# Shaping a minibinder for a Delftia HicB antitoxin

A histidine stands out in a leucine-rich helical stretch of our target, a HicB family antitoxin from Delftia. Facing this protein is a 64-residue minibinder built from two helices.

Target sequence: MAQDDYIRTALRVPPELHQALHEAADRTSKSFNAEINERLQRTFDDERLAAQRLAAEAGLMGLQAMLAIHLKEFFELLPVEEQGKPVNKAVRDVAQAISQSSAKEIEDALGHYVRMEDEEPISRMASAIARHRVGSREQGEPMVDGSGVKRVKRNTKS

Starting binder: MKELIKNILKIIKYIMKIVAKYSEEKAKKQKKAAKRLLRFMKVYAKKYMNDEELEEEIDELLKE

This is the structural model for those sequences.
């Protein structure tokens, strides 16, 4: 980037911050100006990533709402004798749990009433939904290890 | 998130299997609702996950 493209700006910086910026720049062989610009750019990049995450979370909540509606409509279209079967009641209960409940309530509903060739996917979906909601509220507790592997053996401090 | 969406796909497959077993008219109605959900899931996968493999999987379900 050519120096002529820069806009000259004067900043008053507290002495401690000024020293920290110089030390950081020296550690990476950067000019003082480059160190500042990279840190400022990072704040905007972080804001953009946070906005993207919020949008994706809103989209995921939309998917969950549509799924709950779909499950409810499925249940309501079944013959009355099929509505009485435990697996179909569990579908109705999952729809309700997705809308309003914690991972545990969703897992309990699925575990008791729904039989599929692979029951694990429904339980993992329920856990992911509830952990996402809990993590959003409690702040500081990660939802999942990132791989979706375990529920977090850690956490107690959670 | 890919895992959650795949689980939703499995639930949709389960529903279509069960409904088709008991009523062709209700299966048609449920299939229409499932396709609406699948189209939304495709947009989500493209826009927020950039996952072409998942988009193809969803497209296959839309053909059913």

Every structure and outcome here is computed, and none has been confirmed by experiment. Each variant makes swaps in the incumbent, the best binder so far, and is compared with it. The first incumbent is the starting design, which has no reliably predicted position on the target.

## The binder's two helices

Could Leu4Phe and Ile18Phe in the first helix, with Tyr48Phe in the second, cost the binder some grip? No, the predicted grip stays about as before. With three new phenylalanines, the binder still finds no dependable placement.

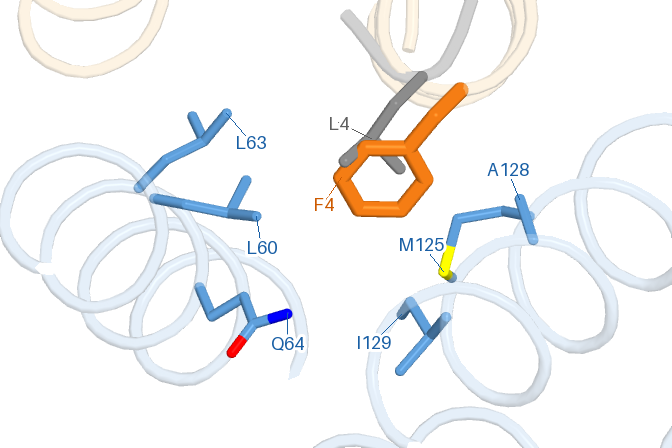
Leu4Phe near target Leu60, Leu63 and Gln64, with the old side chain gray, the new one orange and target residues blue. These views use one predicted model apiece and draw its polar contacts as dashes; only those that persist from model to model count as bonds in the text.

Would Ile15Leu, in the first helix, be expected to raise or lower binding? Lower it, most likely. The swap only moves a branch along a hydrophobic side chain, and no trustworthy contacts are available to explain the drop.

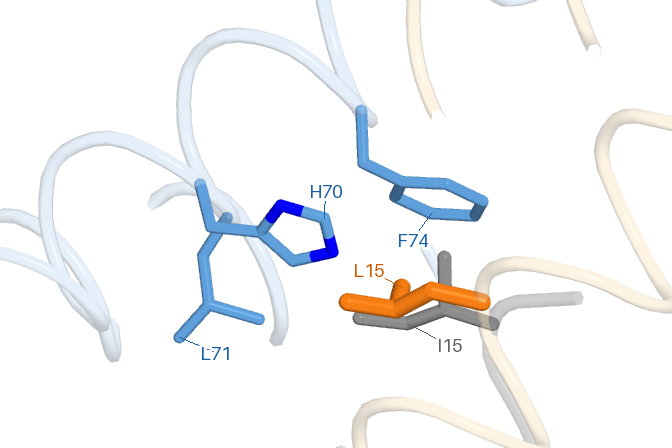
Ile15Leu near target His70, Leu71 and Phe74.

True or false: Ile18Tyr, with Met41Leu and Tyr44Ile in the second helix, would cost some binding. True, predicted binding is lost. The placement remains uncertain, and no single swap can be blamed.

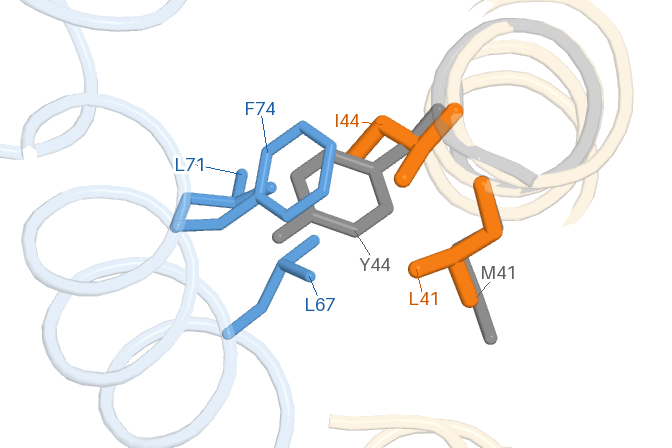
Tyr44Ile and Met41Leu, overlaid, with target Leu67, Leu71 and Phe74.

Is Ile18Leu a gain-of-affinity substitution? No, it reduces computed affinity. The position stays hydrophobic and the binder stays unsettled, so the cause is unclear.

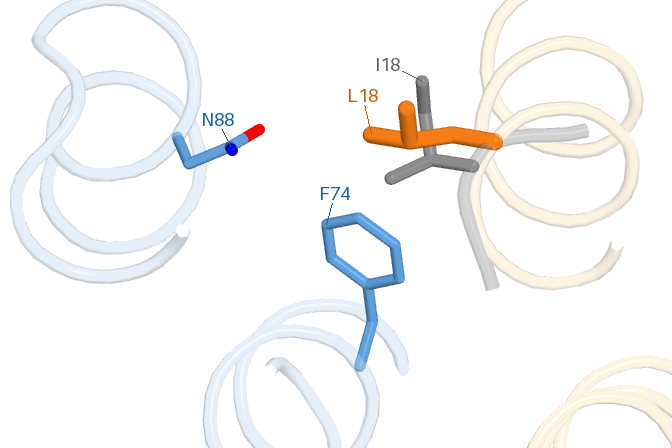
Ile18Leu near target Phe74 and Asn88.

Does Leu4Lys improve binding? No, it is predicted to be roughly neutral. A positive charge near the start of the first helix does little for a binder with no clear resting place.

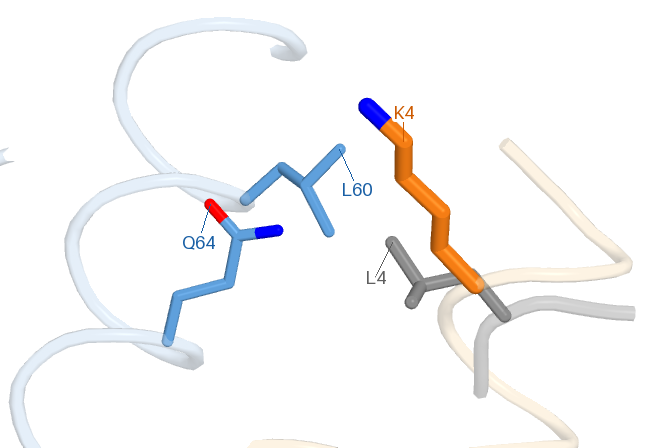
Leu4Lys, overlaid, with target Leu60 and Gln64.

Do Asn7Phe in the first helix, Tyr22Met in the connecting loop and Gln30Lys in the second helix weaken the binder's hold? No, the modelled hold is about the same. No convincing arrangement emerges, and the starting design remains the incumbent.

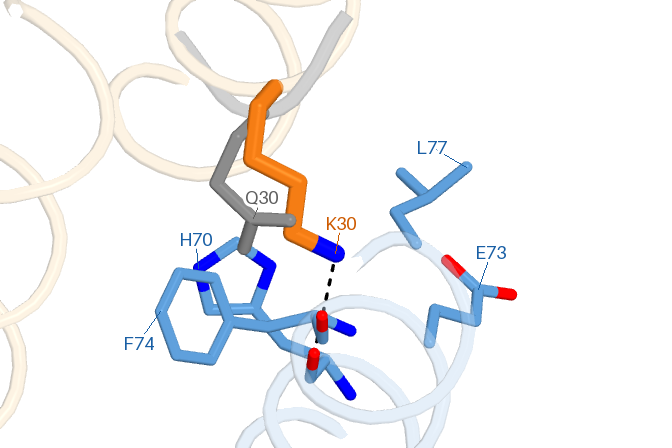
Gln30Lys near target His70, Glu73, Phe74 and Leu77.

## Around target Leu63 and Leu67

Could Ile8Met, in the first helix, loosen the grip? No, the predicted grip tightens greatly. The binder now docks convincingly, with Met8 against target Leu63, Gln64 and Leu67. Isoleucine branches close to the backbone, whereas methionine is long and flexible, which probably lets it settle between these residues. This variant becomes the incumbent.

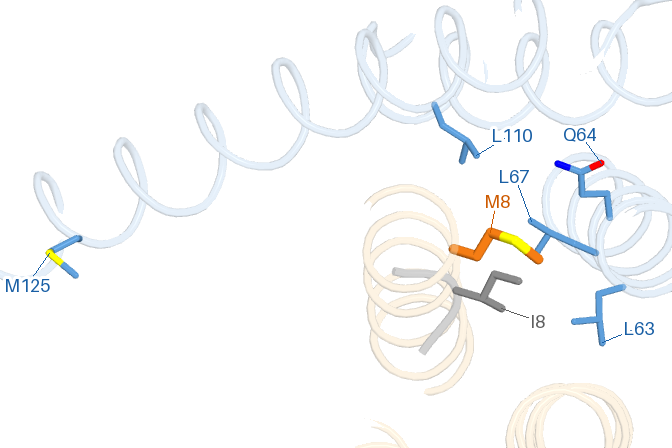
Ile8Met among target Leu63, Gln64, Leu67, Leu110 and Met125.

Should we expect Leu37Ala to raise or lower binding? Lower it, and by a lot. From the second helix, Leu37 rests on target Leu63, Met66 and Leu67, and with alanine there the reliable docking disappears. A methyl group is presumably too short to cover this hydrophobic patch.

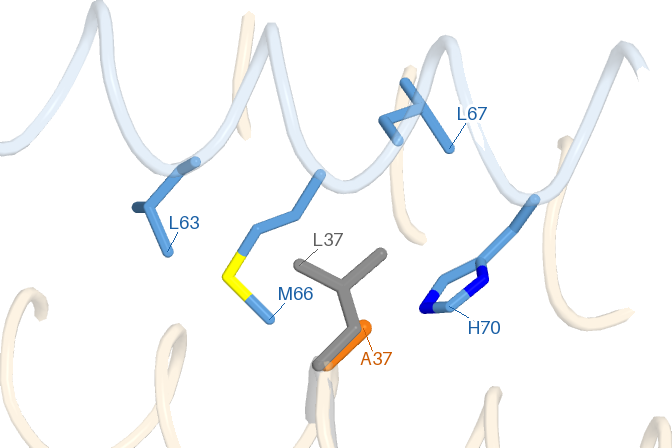
Leu37Ala, overlaid, with target Leu63, Met66, Leu67 and His70.

Is it true that Tyr44Phe would cost some binding? Yes, much of the predicted binding is lost. Both rings lie against target Ala56, Gly59, Leu60 and Leu63, but only tyrosine can hydrogen-bond to the backbone of Ala56. Since the swap removes just a hydroxyl, that bond is the likely difference.

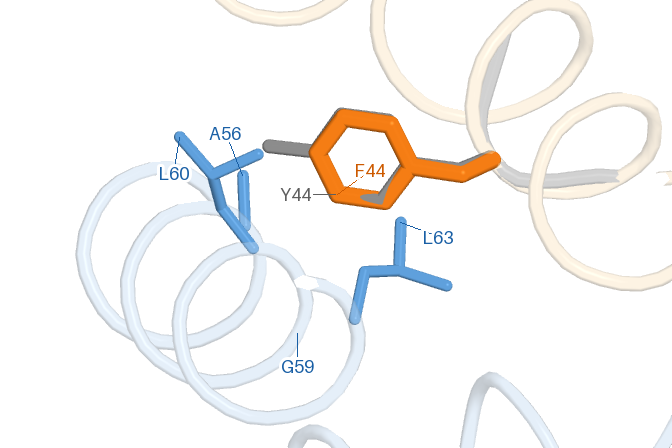
Tyr44Phe, overlaid, with target Ala56, Gly59, Leu60 and Leu63.

## Along both helices

Do Tyr14Phe, Ala34Asp and Arg36Phe together bring a gain in affinity? No, computed affinity falls sharply, and the placement becomes uncertain. In the incumbent, Tyr14 contacts target Phe74, Val87 and Val91 and hydrogen-bonds to Asn88, while Ala34 and Arg36 only graze target His70 and Met66, respectively. Losing the hydroxyl could matter, as could putting a charge beside the interface, but the effects cannot be separated.

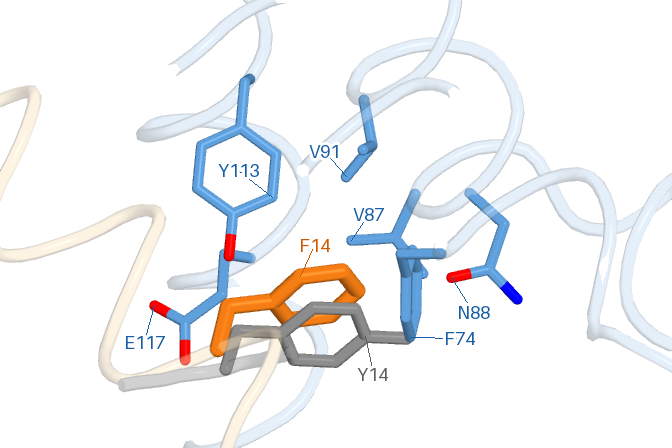
Tyr14Phe, overlaid, with target Phe74, Val87, Asn88, Val91 and Tyr113.

Does Tyr44His improve binding? No, predicted binding is worse, though the drop is milder than with phenylalanine. Histidine keeps the hydrogen bond to the target's Ala56 backbone and still touches Gly59, Leu60 and Leu63, but it stops packing against Ala56. New contacts from binder Met1 to target Ala56 and Leu60, and from binder Ile5 to Leu60, do not compensate. The position seems to need both the bond and the larger ring.

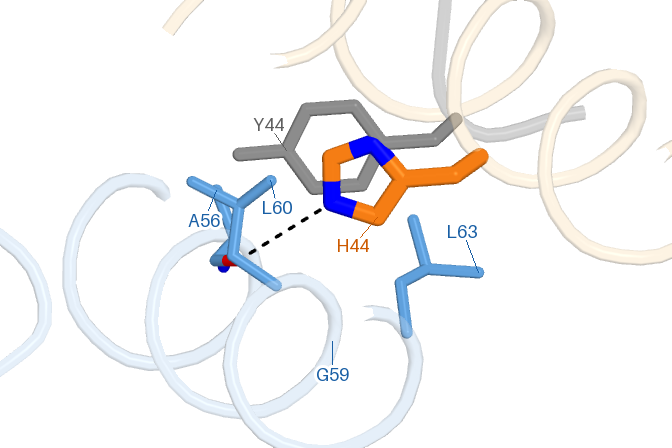
Tyr44His near target Ala56, Gly59, Leu60 and Leu63.

## Around target His70 and Phe74

Would Ile18Asn, Ala34Tyr and Phe40Leu reduce the binder's hold? No, the modelled hold becomes firmer. Where Ala34 only brushed target His70, Tyr34 lies against it and hydrogen-bonds to its backbone. Asn18 keeps isoleucine's contact with target Phe74, and Leu40 keeps phenylalanine's with target Met66. Elsewhere, binder Ile15 picks up target Val91, and binder Gln30 leaves Phe74. The new tyrosine is a tempting explanation, but the credit belongs to the set, and all three swaps enter the incumbent.

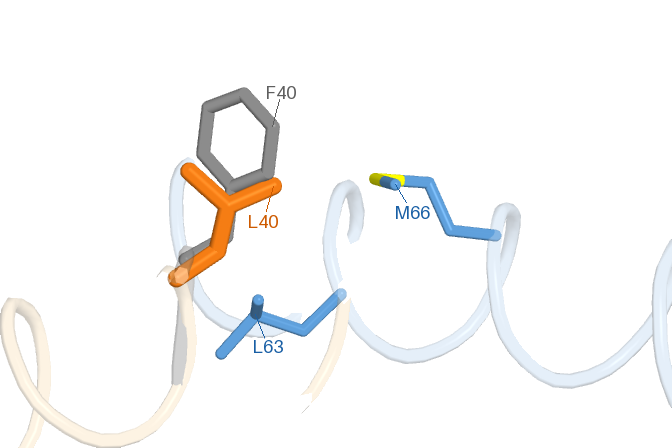
Phe40Leu near target Leu63 and Met66.

Might Ile15Met cost some grip? No, the predicted grip tightens. Ile15 touches target Leu71, Phe74 and Val91, and methionine keeps the first two while trading Val91 for His70. Binder Gln30 also reaches target Leu77, and binder Leu37 reaches His70. Tyr34 loses its hydrogen bond, so the gain does not depend on it. Leucine fared poorly at position 15 in the starting design, which suggests that an unbranched shape matters as well as hydrophobicity. Met15 is carried forward.

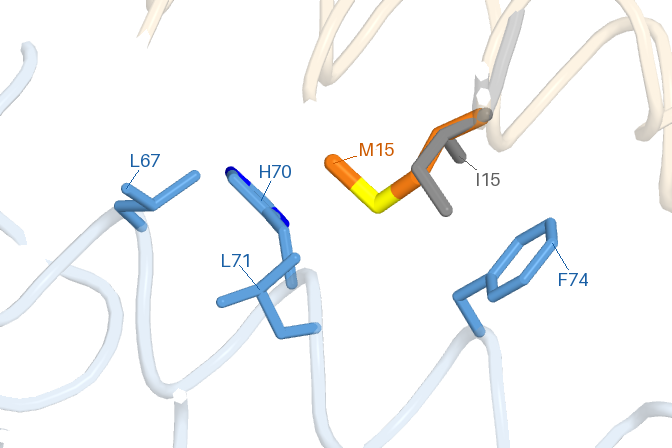
Ile15Met, overlaid, with target Leu67, His70, Leu71 and Phe74.

## The first helix and the far end of the second

Is Glu3Lys expected to raise or lower binding? Neither; it would likely leave binding about unchanged. Neither residue makes a lasting contact with the target, which may be why reversing the charge matters so little. The binder does shift, parting its Tyr22 from target Phe74 and its Gln30 from target Leu77. The incumbent stands.

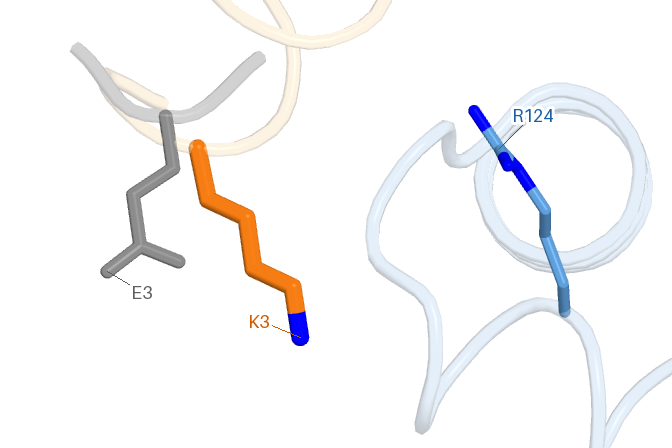
Glu3Lys near target Arg124.

True or false: Met15Asp would cost some binding. True, and the predicted loss is large. Of target His70, Leu71 and Phe74, aspartate touches only Leu71. The binder moves, and its Ile11 loses target Leu67, Val91 and Val94. New hydrogen bonds, from binder Asn18 to target Asn88 and from binder Tyr22 to target Glu82, do not rescue it. A short, charged side chain is probably costly to bury in this oily spot.

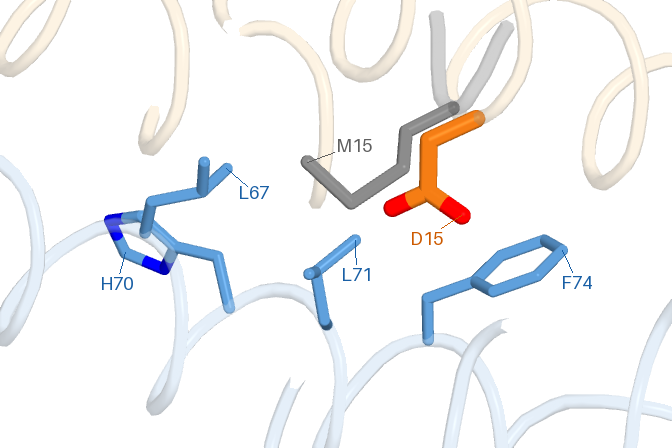
Met15Asp near target Leu67, His70, Leu71 and Phe74.

Is Asn7Tyr a gain-of-affinity swap? No, it reduces computed affinity. Asn7 has no stable partner, whereas tyrosine reaches target Leu110. The binder shifts, bringing its Met1 and Leu4 to target Glu107, but its Ile11 leaves target Val91 and Val94. The new contacts at the edge seem to be worth less than the central packing they replace.

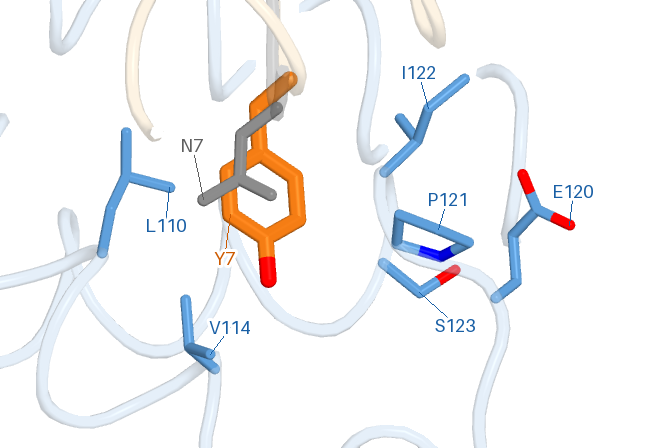
Asn7Tyr near target Leu110, Val114 and Glu120 through Ser123.

Does Tyr44Val improve binding? No, predicted binding is far worse. Valine loses the hydrogen bond and the contacts with target Ala56, Gly59 and Leu60, keeping only Leu63. The binder shifts, and its Ile11 gains target Met125 but loses Val91. Valine offers neither a ring nor a hydrogen-bond donor, and this position appears to need both.

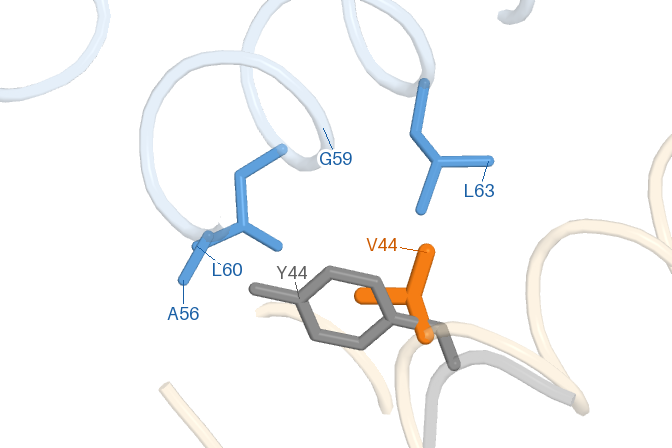
Tyr44Val near target Ala56, Gly59, Leu60 and Leu63.

## What the target wants

The best design carries Ile8Met, Ile15Met, Ile18Asn, Ala34Tyr and Phe40Leu. It has a confidently modelled interface and is predicted to bind far better than the starting design.

Final binder: MKELIKNMLKIIKYMMKNVAKYSEEKAKKQKKAYKRLLRLMKVYAKKYMNDEELEEEIDELLKE

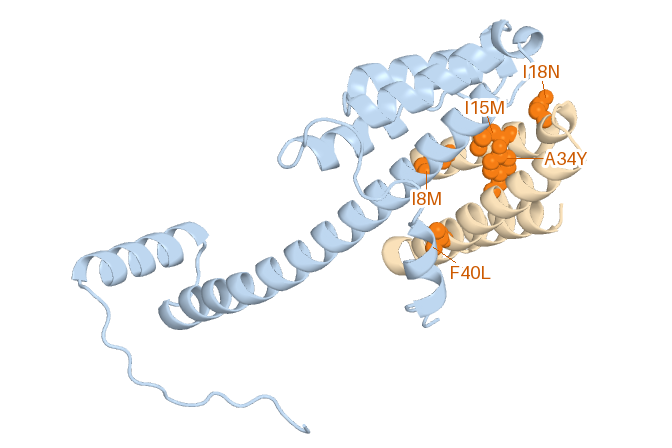
The final complex, with the target pale blue, the binder pale orange and side chains that differ from the start as orange spheres.

The predictions favor a hydrophobic core along the target's helix from Leu63 to Phe74. On the binder, that means flexible methionines at positions 8 and 15, a full-sized leucine at 37, and Ile11 lying against target Leu67, Leu71, Val91 and Val94.

They also favor tyrosine at binder position 44, where it both packs and hydrogen-bonds to the target's Ala56 backbone. Binder Tyr14 plays a similar double role at target Asn88, though it is never changed alone. Asn18, Tyr34 and Leu40 are supported only as a group. At the rim, a salt bridge from binder Lys21 to target Glu82 is modelled but untested.

The computed results argue against aspartate at 15, alanine at 37, and giving up either the hydroxyl or the large ring at 44. They also discourage added bulk at the edge, such as tyrosine at 7, when it draws the binder away from its central contacts.